Engineer: The target is an RNA-binding protein from the Terrabacteria group, possibly just one domain: MRLDKYLKNVGIVKRRTLAKRLSDEGNVRVNGSIAKPSSDVKPGDRIRLQIGMQTAEYEVLELSERAVPKSEREGYARMVHSERARPLNDL

The starting binder is a nanobody, numbered sequentially along its chain: QVQLVESGGGLVQAGGTLKLSCAASGSIASMNSVAWYRQAPGKQRELVASITLTGYTRYADSVKGRFTISKDNAENTLYLRMNSLKPEDTAVYYCKAARYSSDDVDEYWGQGTQVTVSS

The two are predicted to dock like this:
């Protein structure tokens, strides 16, 4: 399934266009590699997003061809890690 | 509200070098990405290069190896060094800064600077 569709459908980001911009500008990794909006994702994959001042990592649990209701989202993606992002000047 | 102002555009011969600057009125260190886009007449605006908050860079395939994006967080300035310029690089170049959340984006755009590459 396309990365941008997955991120939107499971509610990690609100809009598919937002998922596309994040990916295009280098803010999304799949299994350690910088991802395109069209990158394929499957159950067991690890997705790392840099949003705001946080870097969050999700495990892909299940794919959905449709937007997942908010109460069901825990069955599709699990946050496995979160850390504060380090701006370039902090190195 | 962050204001972005580009400078350094102009007319240059093919094979030449040009350095664009983008001065920000506020902090760029907290932006999730800062980027250069370009738009040639009759074409869609396209990503040229970007830097993430943590310093990861991306380039369009058409400019890889020729262009270098950099930023100076202390000076709130974004740069694009353009080497080996081609007529195909002729466009208006725009500076962009973006802050993303899960449900929103704050985008700031400059007014653009013209780059013209003559053969």

How does it sit?

Analyst: All structures and outcomes here are computed, not measured. The binder's Ser33, Tyr37, Ser50, Lys96 and Tyr100 make polar contacts with the target's Glu25. In CDR3, Tyr100 also lies against the target's helical Leu18, Arg21 and Leu22. CDR2's Leu53 rests on the target's Pro87, and CDR1's Asn32 hydrogen-bonds to the target's Gln50 and Gly52.

Engineer: Is binding diminished in the Ala29Ser/Tyr100Phe/Ser102Pro design?

Analyst: No, it is predicted to be enhanced, and this becomes the running best. In CDR3, Phe100 gives up the hydroxyl bond to the target's Glu25 but keeps its helix packing. Pro102 retains a backbone bond to the target's Lys14 and adds nonpolar contact with its Ile51, which may help. CDR1 position 29 still only grazes the target.

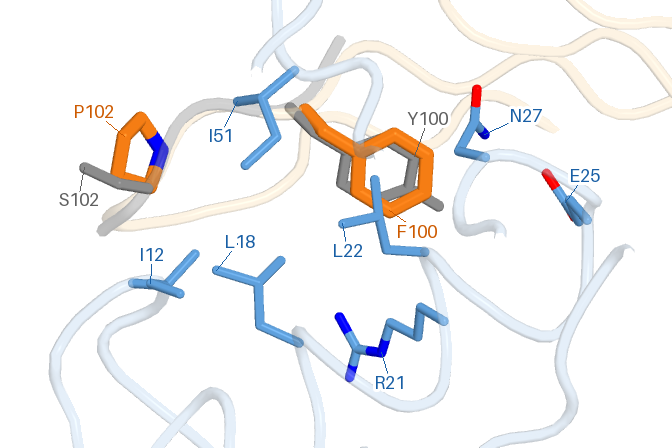
Tyr100Phe and Ser102Pro near the target's Leu18, Glu25 and Ile51, with old side chains gray, new ones orange and target residues blue. The close-ups each come from a single predicted structure, whose polar contacts are dashed; the text goes by what most predictions agree on, which may be fewer bonds.

Engineer: Does Asn32Thr/Ser33Gln/Pro102Trp make it bind better?

Analyst: No, it is predicted to bind far worse, with no reliable pose. The mutations replace residues touching the target's Gly52, Glu25 and Ile51, respectively. Larger side chains at 33 and 102 might crowd the interface, but I can't separate the effects.

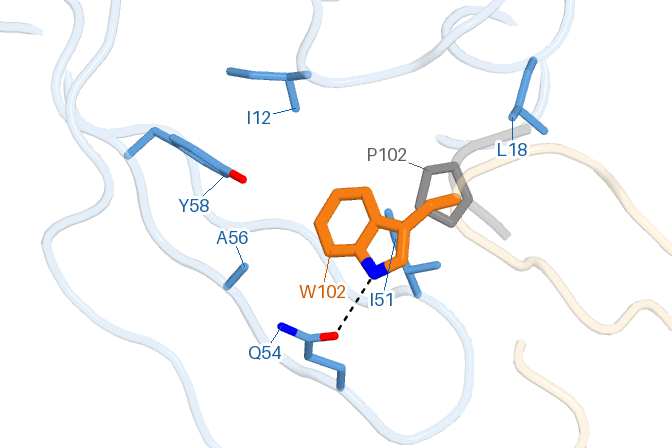
Pro102Trp with the target's Ile12, Leu18 and Ile51.

Engineer: What is the expected outcome of Ser29Arg/Asn32Val/Ala98Leu?

Analyst: Probably greatly diminished binding, and the placement is uncertain. Valine lacks the amide Asn32 offers the target's Gly52 backbone. Leucine adds bulk where CDR3's Ala98 skims the target's Glu25, and arginine enlarges a peripheral position.

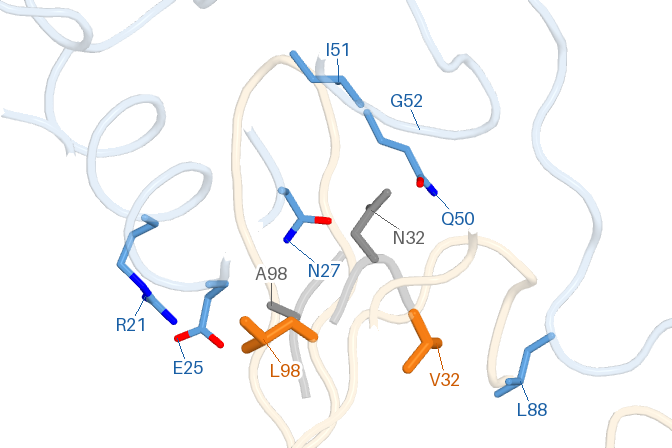
Asn32Val and Ala98Leu with the target's Glu25, Gln50 and Gly52.

Engineer: Following Ser29Gln/Leu53Phe/Phe100Leu, how does it compare with the running best?

Analyst: It is predicted to bind much worse, without a settled pose. Leu53 sits on the target's Ala85 and Pro87, and Phe100 covers its helix. Leucine at 100 may not replace that broad ring, though the other mutations could contribute.

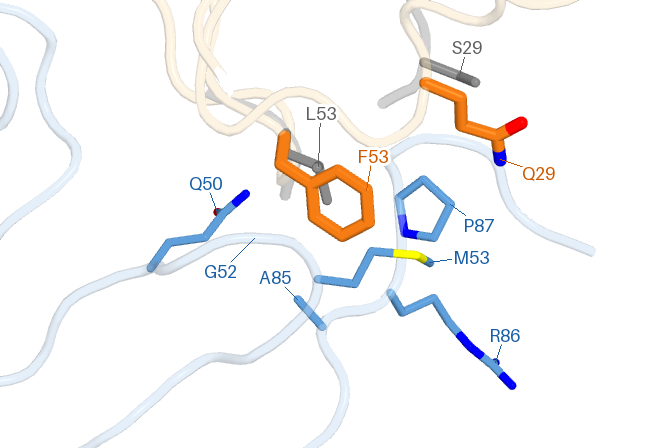
Leu53Phe and Ser29Gln with the target's Met53, Ala85 and Pro87.

Engineer: Does Asn32Gln/Lys96Asn/Pro102Trp lose affinity?

Analyst: Yes, a large loss is predicted, and no dependable pose emerges. Neutral asparagine cannot reproduce the salt bridge from CDR3's Lys96 to the target's Glu25. The residues touching the target's Gly52 and Ile51 also grow.

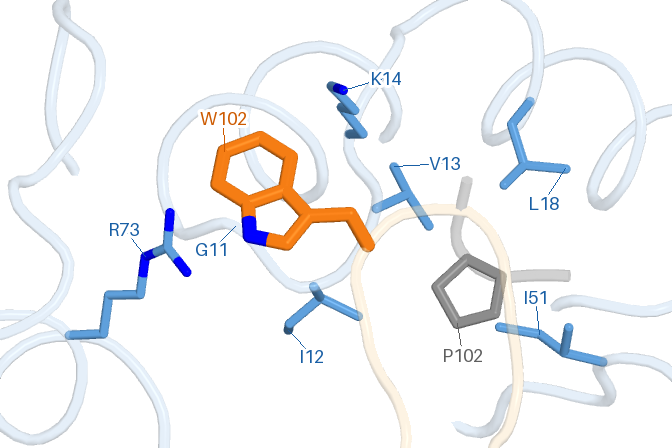
Pro102Trp with the target's Ile12, Lys14 and Ile51.

Engineer: Is binding diminished with Leu53Phe/Ser101Gly/Asp104Glu?

Analyst: Yes, sharply, in the prediction. Phe53 reaches further, adding the target's Gln50, Met53 and Arg86. In CDR3, however, Glu104 loses aspartate's salt bridge to the target's Arg15 despite having the same charge, so length may matter. Position 101 stays marginal, though glycine could loosen the loop.

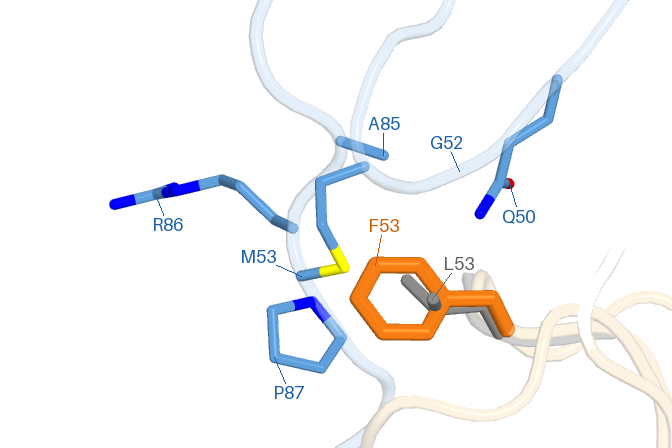
Leu53Phe with the target's Gln50, Met53, Arg86 and Pro87.

Engineer: Does Asn32Thr/Leu53Tyr/Lys96Leu improve binding?

Analyst: No, it is predicted to bind worse. Thr32 still bonds to the target's Gly52 backbone, and Tyr53 packs widely and bonds to its Ala85 backbone. Leu96 forfeits the salt bridge to the target's Glu25, which may outweigh those gains.

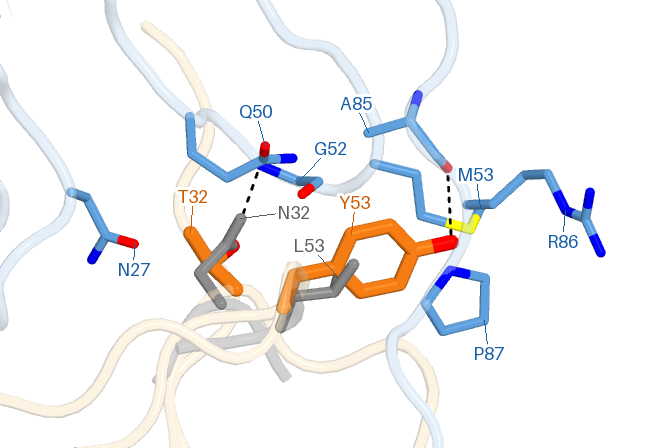
Leu53Tyr and Asn32Thr with the target's Gln50, Gly52 and Ala85.

Engineer: What do you expect from Leu53Arg/Phe100Tyr/Pro102Ser?

Analyst: Probably much weaker binding. The CDR3 reversions restore the hydroxyl bond to the target's Glu25 and drop contact with its Ile51. Arg53 touches the target's Met53 but loses its Ala85, Pro87 and the Leu88 backbone bond. A long, charged side chain seems ill-suited to that nonpolar patch.

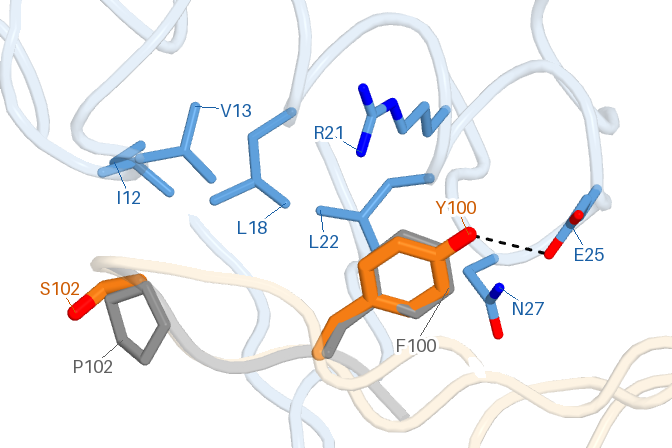
Phe100Tyr and Pro102Ser with the target's Ile12, Leu18 and Glu25.

Engineer: How does Leu53Phe/Arg58Ser/Val105Asp compare with the running best?

Analyst: Its predicted binding is far worse, with no trustworthy pose. Besides the bulkier 53, serine is probably too short to replace the bonds from CDR2's Arg58 to the target's Ser23 and Asp24 backbone. Aspartate puts charge where CDR3's Val105 meets the target's Leu18.

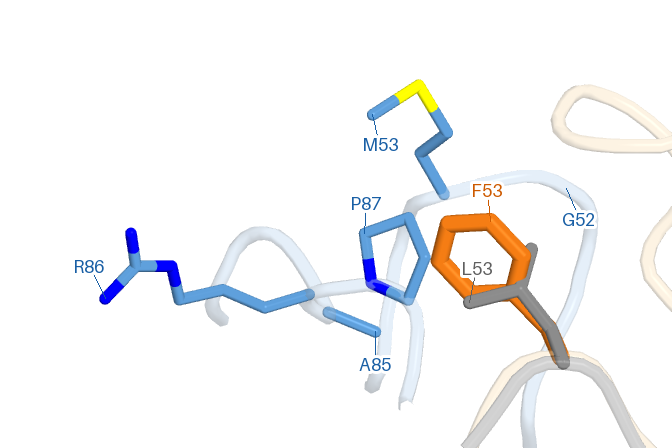
Leu53Phe with the target's Met53, Ala85 and Pro87.

Engineer: Does Thr54His/Ser101Phe/Pro102Trp lose affinity?

Analyst: Yes, the predicted affinity falls. In CDR2, His54 turns a glancing contact into packing on the target's Gln50 and Ala85 and a bond to its Thr55. Phe101 stays marginal. Trp102 keeps the backbone bond but loses the target's Ile51, suggesting that compact proline fits better.

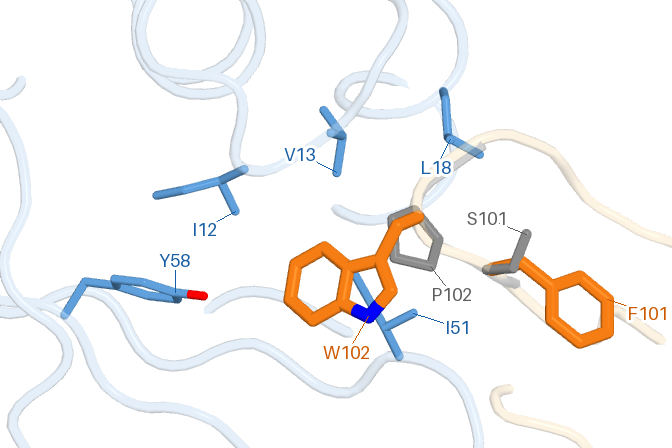
Pro102Trp and Ser101Phe with the target's Ile12, Leu18 and Ile51.

Engineer: Is binding diminished in Ser33Ile/Leu53Ser/Asp106Tyr?

Analyst: Yes, it is predicted to be greatly diminished, and the pose is unresolved. Isoleucine removes the hydroxyl that bonds to the target's Glu25, while serine offers little surface to its Pro87. CDR3's Asp106 has no stable contact to lose.

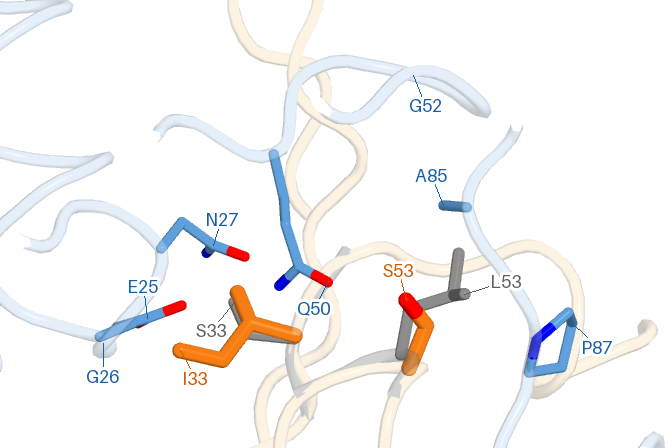
Leu53Ser and Ser33Ile, laid onto the earlier design's pose, with the target's Glu25, Asn27 and Pro87.

Engineer: Does Ser33His/Lys96Leu/Phe100Trp bind better?

Analyst: No, it is expected to bind far worse, and its placement is unreliable. The serine and lysine that engage the target's Glu25 both go, and a larger ring has to fit against the target's helix. Any of these could be costly.

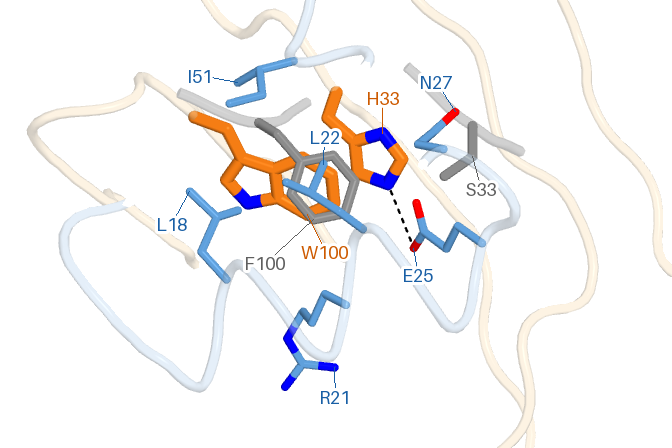
Phe100Trp and Ser33His with the target's Leu18, Arg21 and Glu25.

Engineer: What is the expected outcome of Thr54Asp/Phe100Tyr/Glu107Asp?

Analyst: Probably diminished binding. Tyr100 regains its bond to the target's Glu25. CDR3's Asp107 forms a salt bridge with the target's Arg21, where glutamate in the running best only packs. Asp54 stays peripheral. Lys96 loses packing on the target's Glu25 and lies near its like-charged Arg21, but the contacts don't clearly explain the decline.

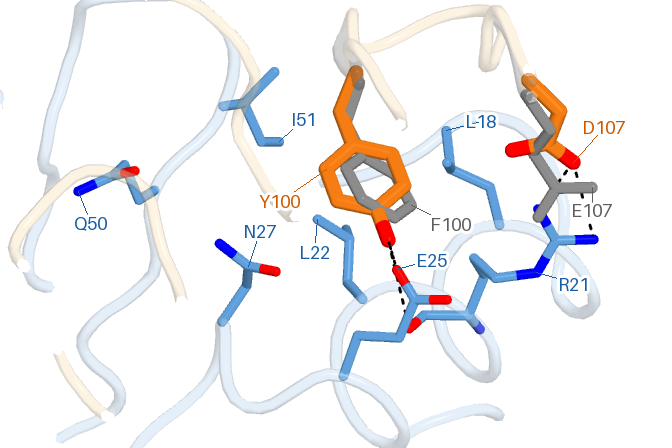
Phe100Tyr and Glu107Asp with the target's Arg21, Leu22 and Glu25.

Engineer: Following Thr52Lys/Leu53Ser/Arg58Asn, how does it compare?

Analyst: It is predicted to bind far worse than the running best, with no credible pose. In CDR2, a long lysine replaces the threonine lying against the target's Gly26, while shorter residues at 53 and 58 probably give up packing and backbone bonds.

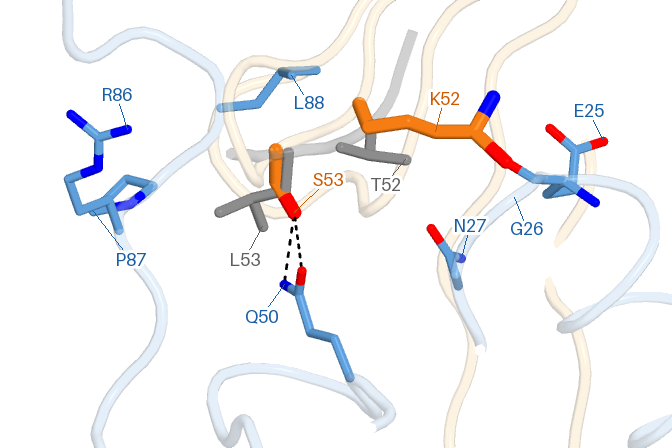
Leu53Ser and Thr52Lys with the target's Gly26, Pro87 and Leu88.

Engineer: Does Ser29Trp/Thr54Tyr/Asp104His lose affinity?

Analyst: Yes, a loss is predicted. Tyr54 gains contact with the target's Gln50 and Thr55, but Trp29 finds no lasting partner. His104 loses the salt bridge to the target's Arg15, and Leu53 loses its backbone bond to the target's Leu88. Those losses plausibly dominate.

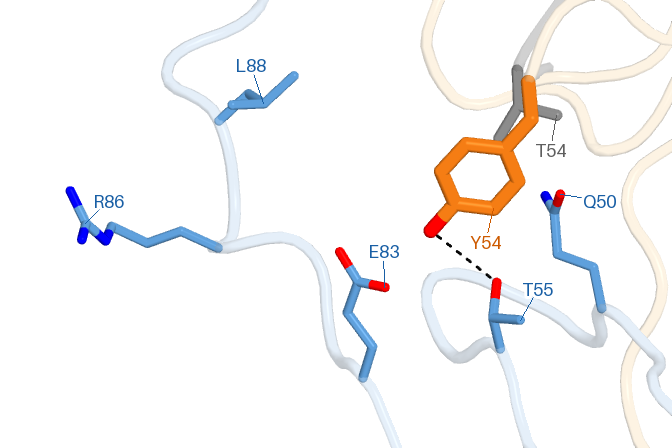
Thr54Tyr with the target's Gln50, Thr55 and Leu88.

Engineer: Is binding diminished with Ser33Lys/Leu53Val/Asp104Glu?

Analyst: Yes, severely in the prediction, with no convincing pose. Lysine complements the charge of the target's Glu25 but may not fit serine's space. Valine shortens the side chain on the target's Pro87, and glutamate has already missed its Arg15 once.

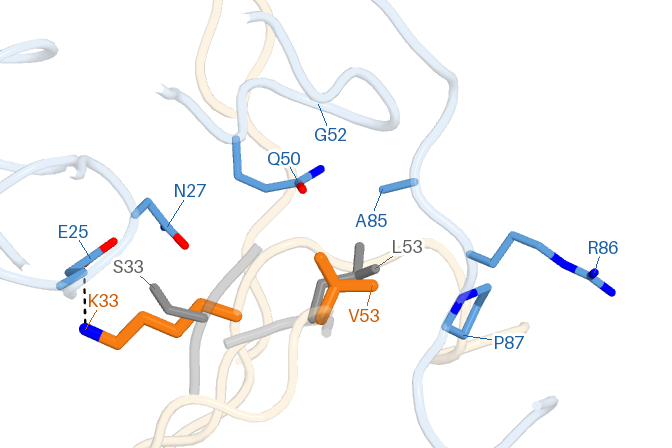
Leu53Val and Ser33Lys with the target's Glu25, Ala85 and Pro87.

Engineer: Does Ser30Ile/Ser101Thr/Glu107Asp make it bind better?

Analyst: Yes, predicted binding goes up, making this the running best. CDR1's Ile30 packs against the target's Met53, which serine only brushes. Asp107 bridges to the target's Arg21, and Thr101 stays marginal. The binder's Tyr37 and Ser50 lose their bonds to the target's Glu25, while Phe100 gains packing there. Asp107 also appears in a weaker design, so the new nonpolar contact is an appealing but unproven explanation.

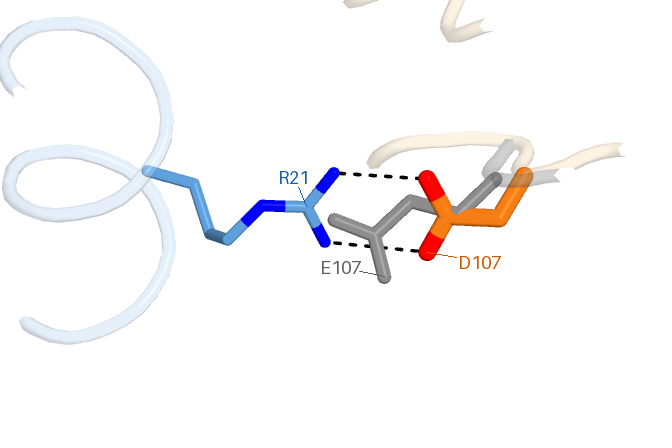
Glu107Asp with the target's Arg21.

Engineer: What is the expected outcome of Met31Phe/Leu53Ser/Arg99Tyr?

Analyst: Probably diminished binding. CDR1 position 31 remains out of steady contact, and CDR3's Tyr99 gains packing on the target's Gly52. Ser53 bonds to the target's Gln50 but gives up its Pro87 and Leu88, and framework Asn73 also loses the target's Leu88. That edge of the interface appears to loosen.

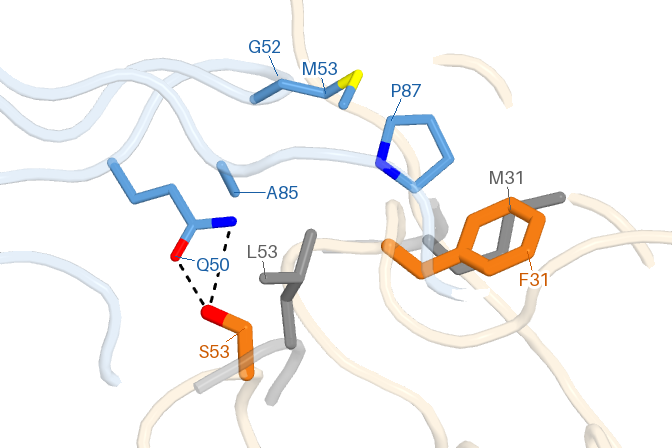
Leu53Ser and Met31Phe with the target's Gln50, Met53 and Pro87.

Engineer: Which design is best overall?

Analyst: The one carrying Ala29Ser/Ser30Ile/Tyr100Phe/Ser101Thr/Ser102Pro/Glu107Asp. It is predicted to bind far better than the start, with moderate confidence in the interface. Its sequence is: QVQLVESGGGLVQAGGTLKLSCAASGSISIMNSVAWYRQAPGKQRELVASITLTGYTRYADSVKGRFTISKDNAENTLYLRMNSLKPEDTAVYYCKAARFTPDDVDDYWGQGTQVTVSS

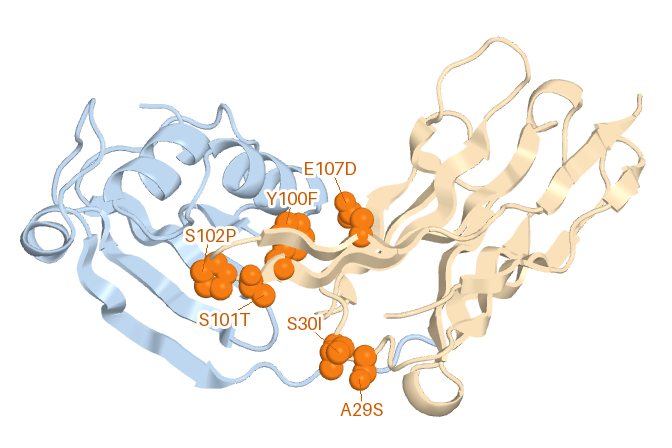
The whole final complex, target pale blue and binder pale orange, with side chains that differ from the start as orange spheres.

Engineer: What does this target want from a binder?

Analyst: Every design combines mutations, so individual preferences are inferences. The predictions favor a small hydroxyl at binder position 33 and lysine at 96 for the target's Glu25, plus aspartates at 104 and 107 for its Arg15 and Arg21. They favor nonpolar packing from Phe100 and Val105 on the target's helix, Pro102 on its Ile51, Ile30 on its Met53 and Leu53 on its Pro87. The binder's Asn32 and Arg58 supply bonds to the target's backbone.

The predictions argue against enlarging binder positions 33 or 102, removing the charge at 96, or replacing Asp104 or Leu53. Designs with bigger rings at 53 or 54 can touch more of the target, yet none of them improves predicted binding.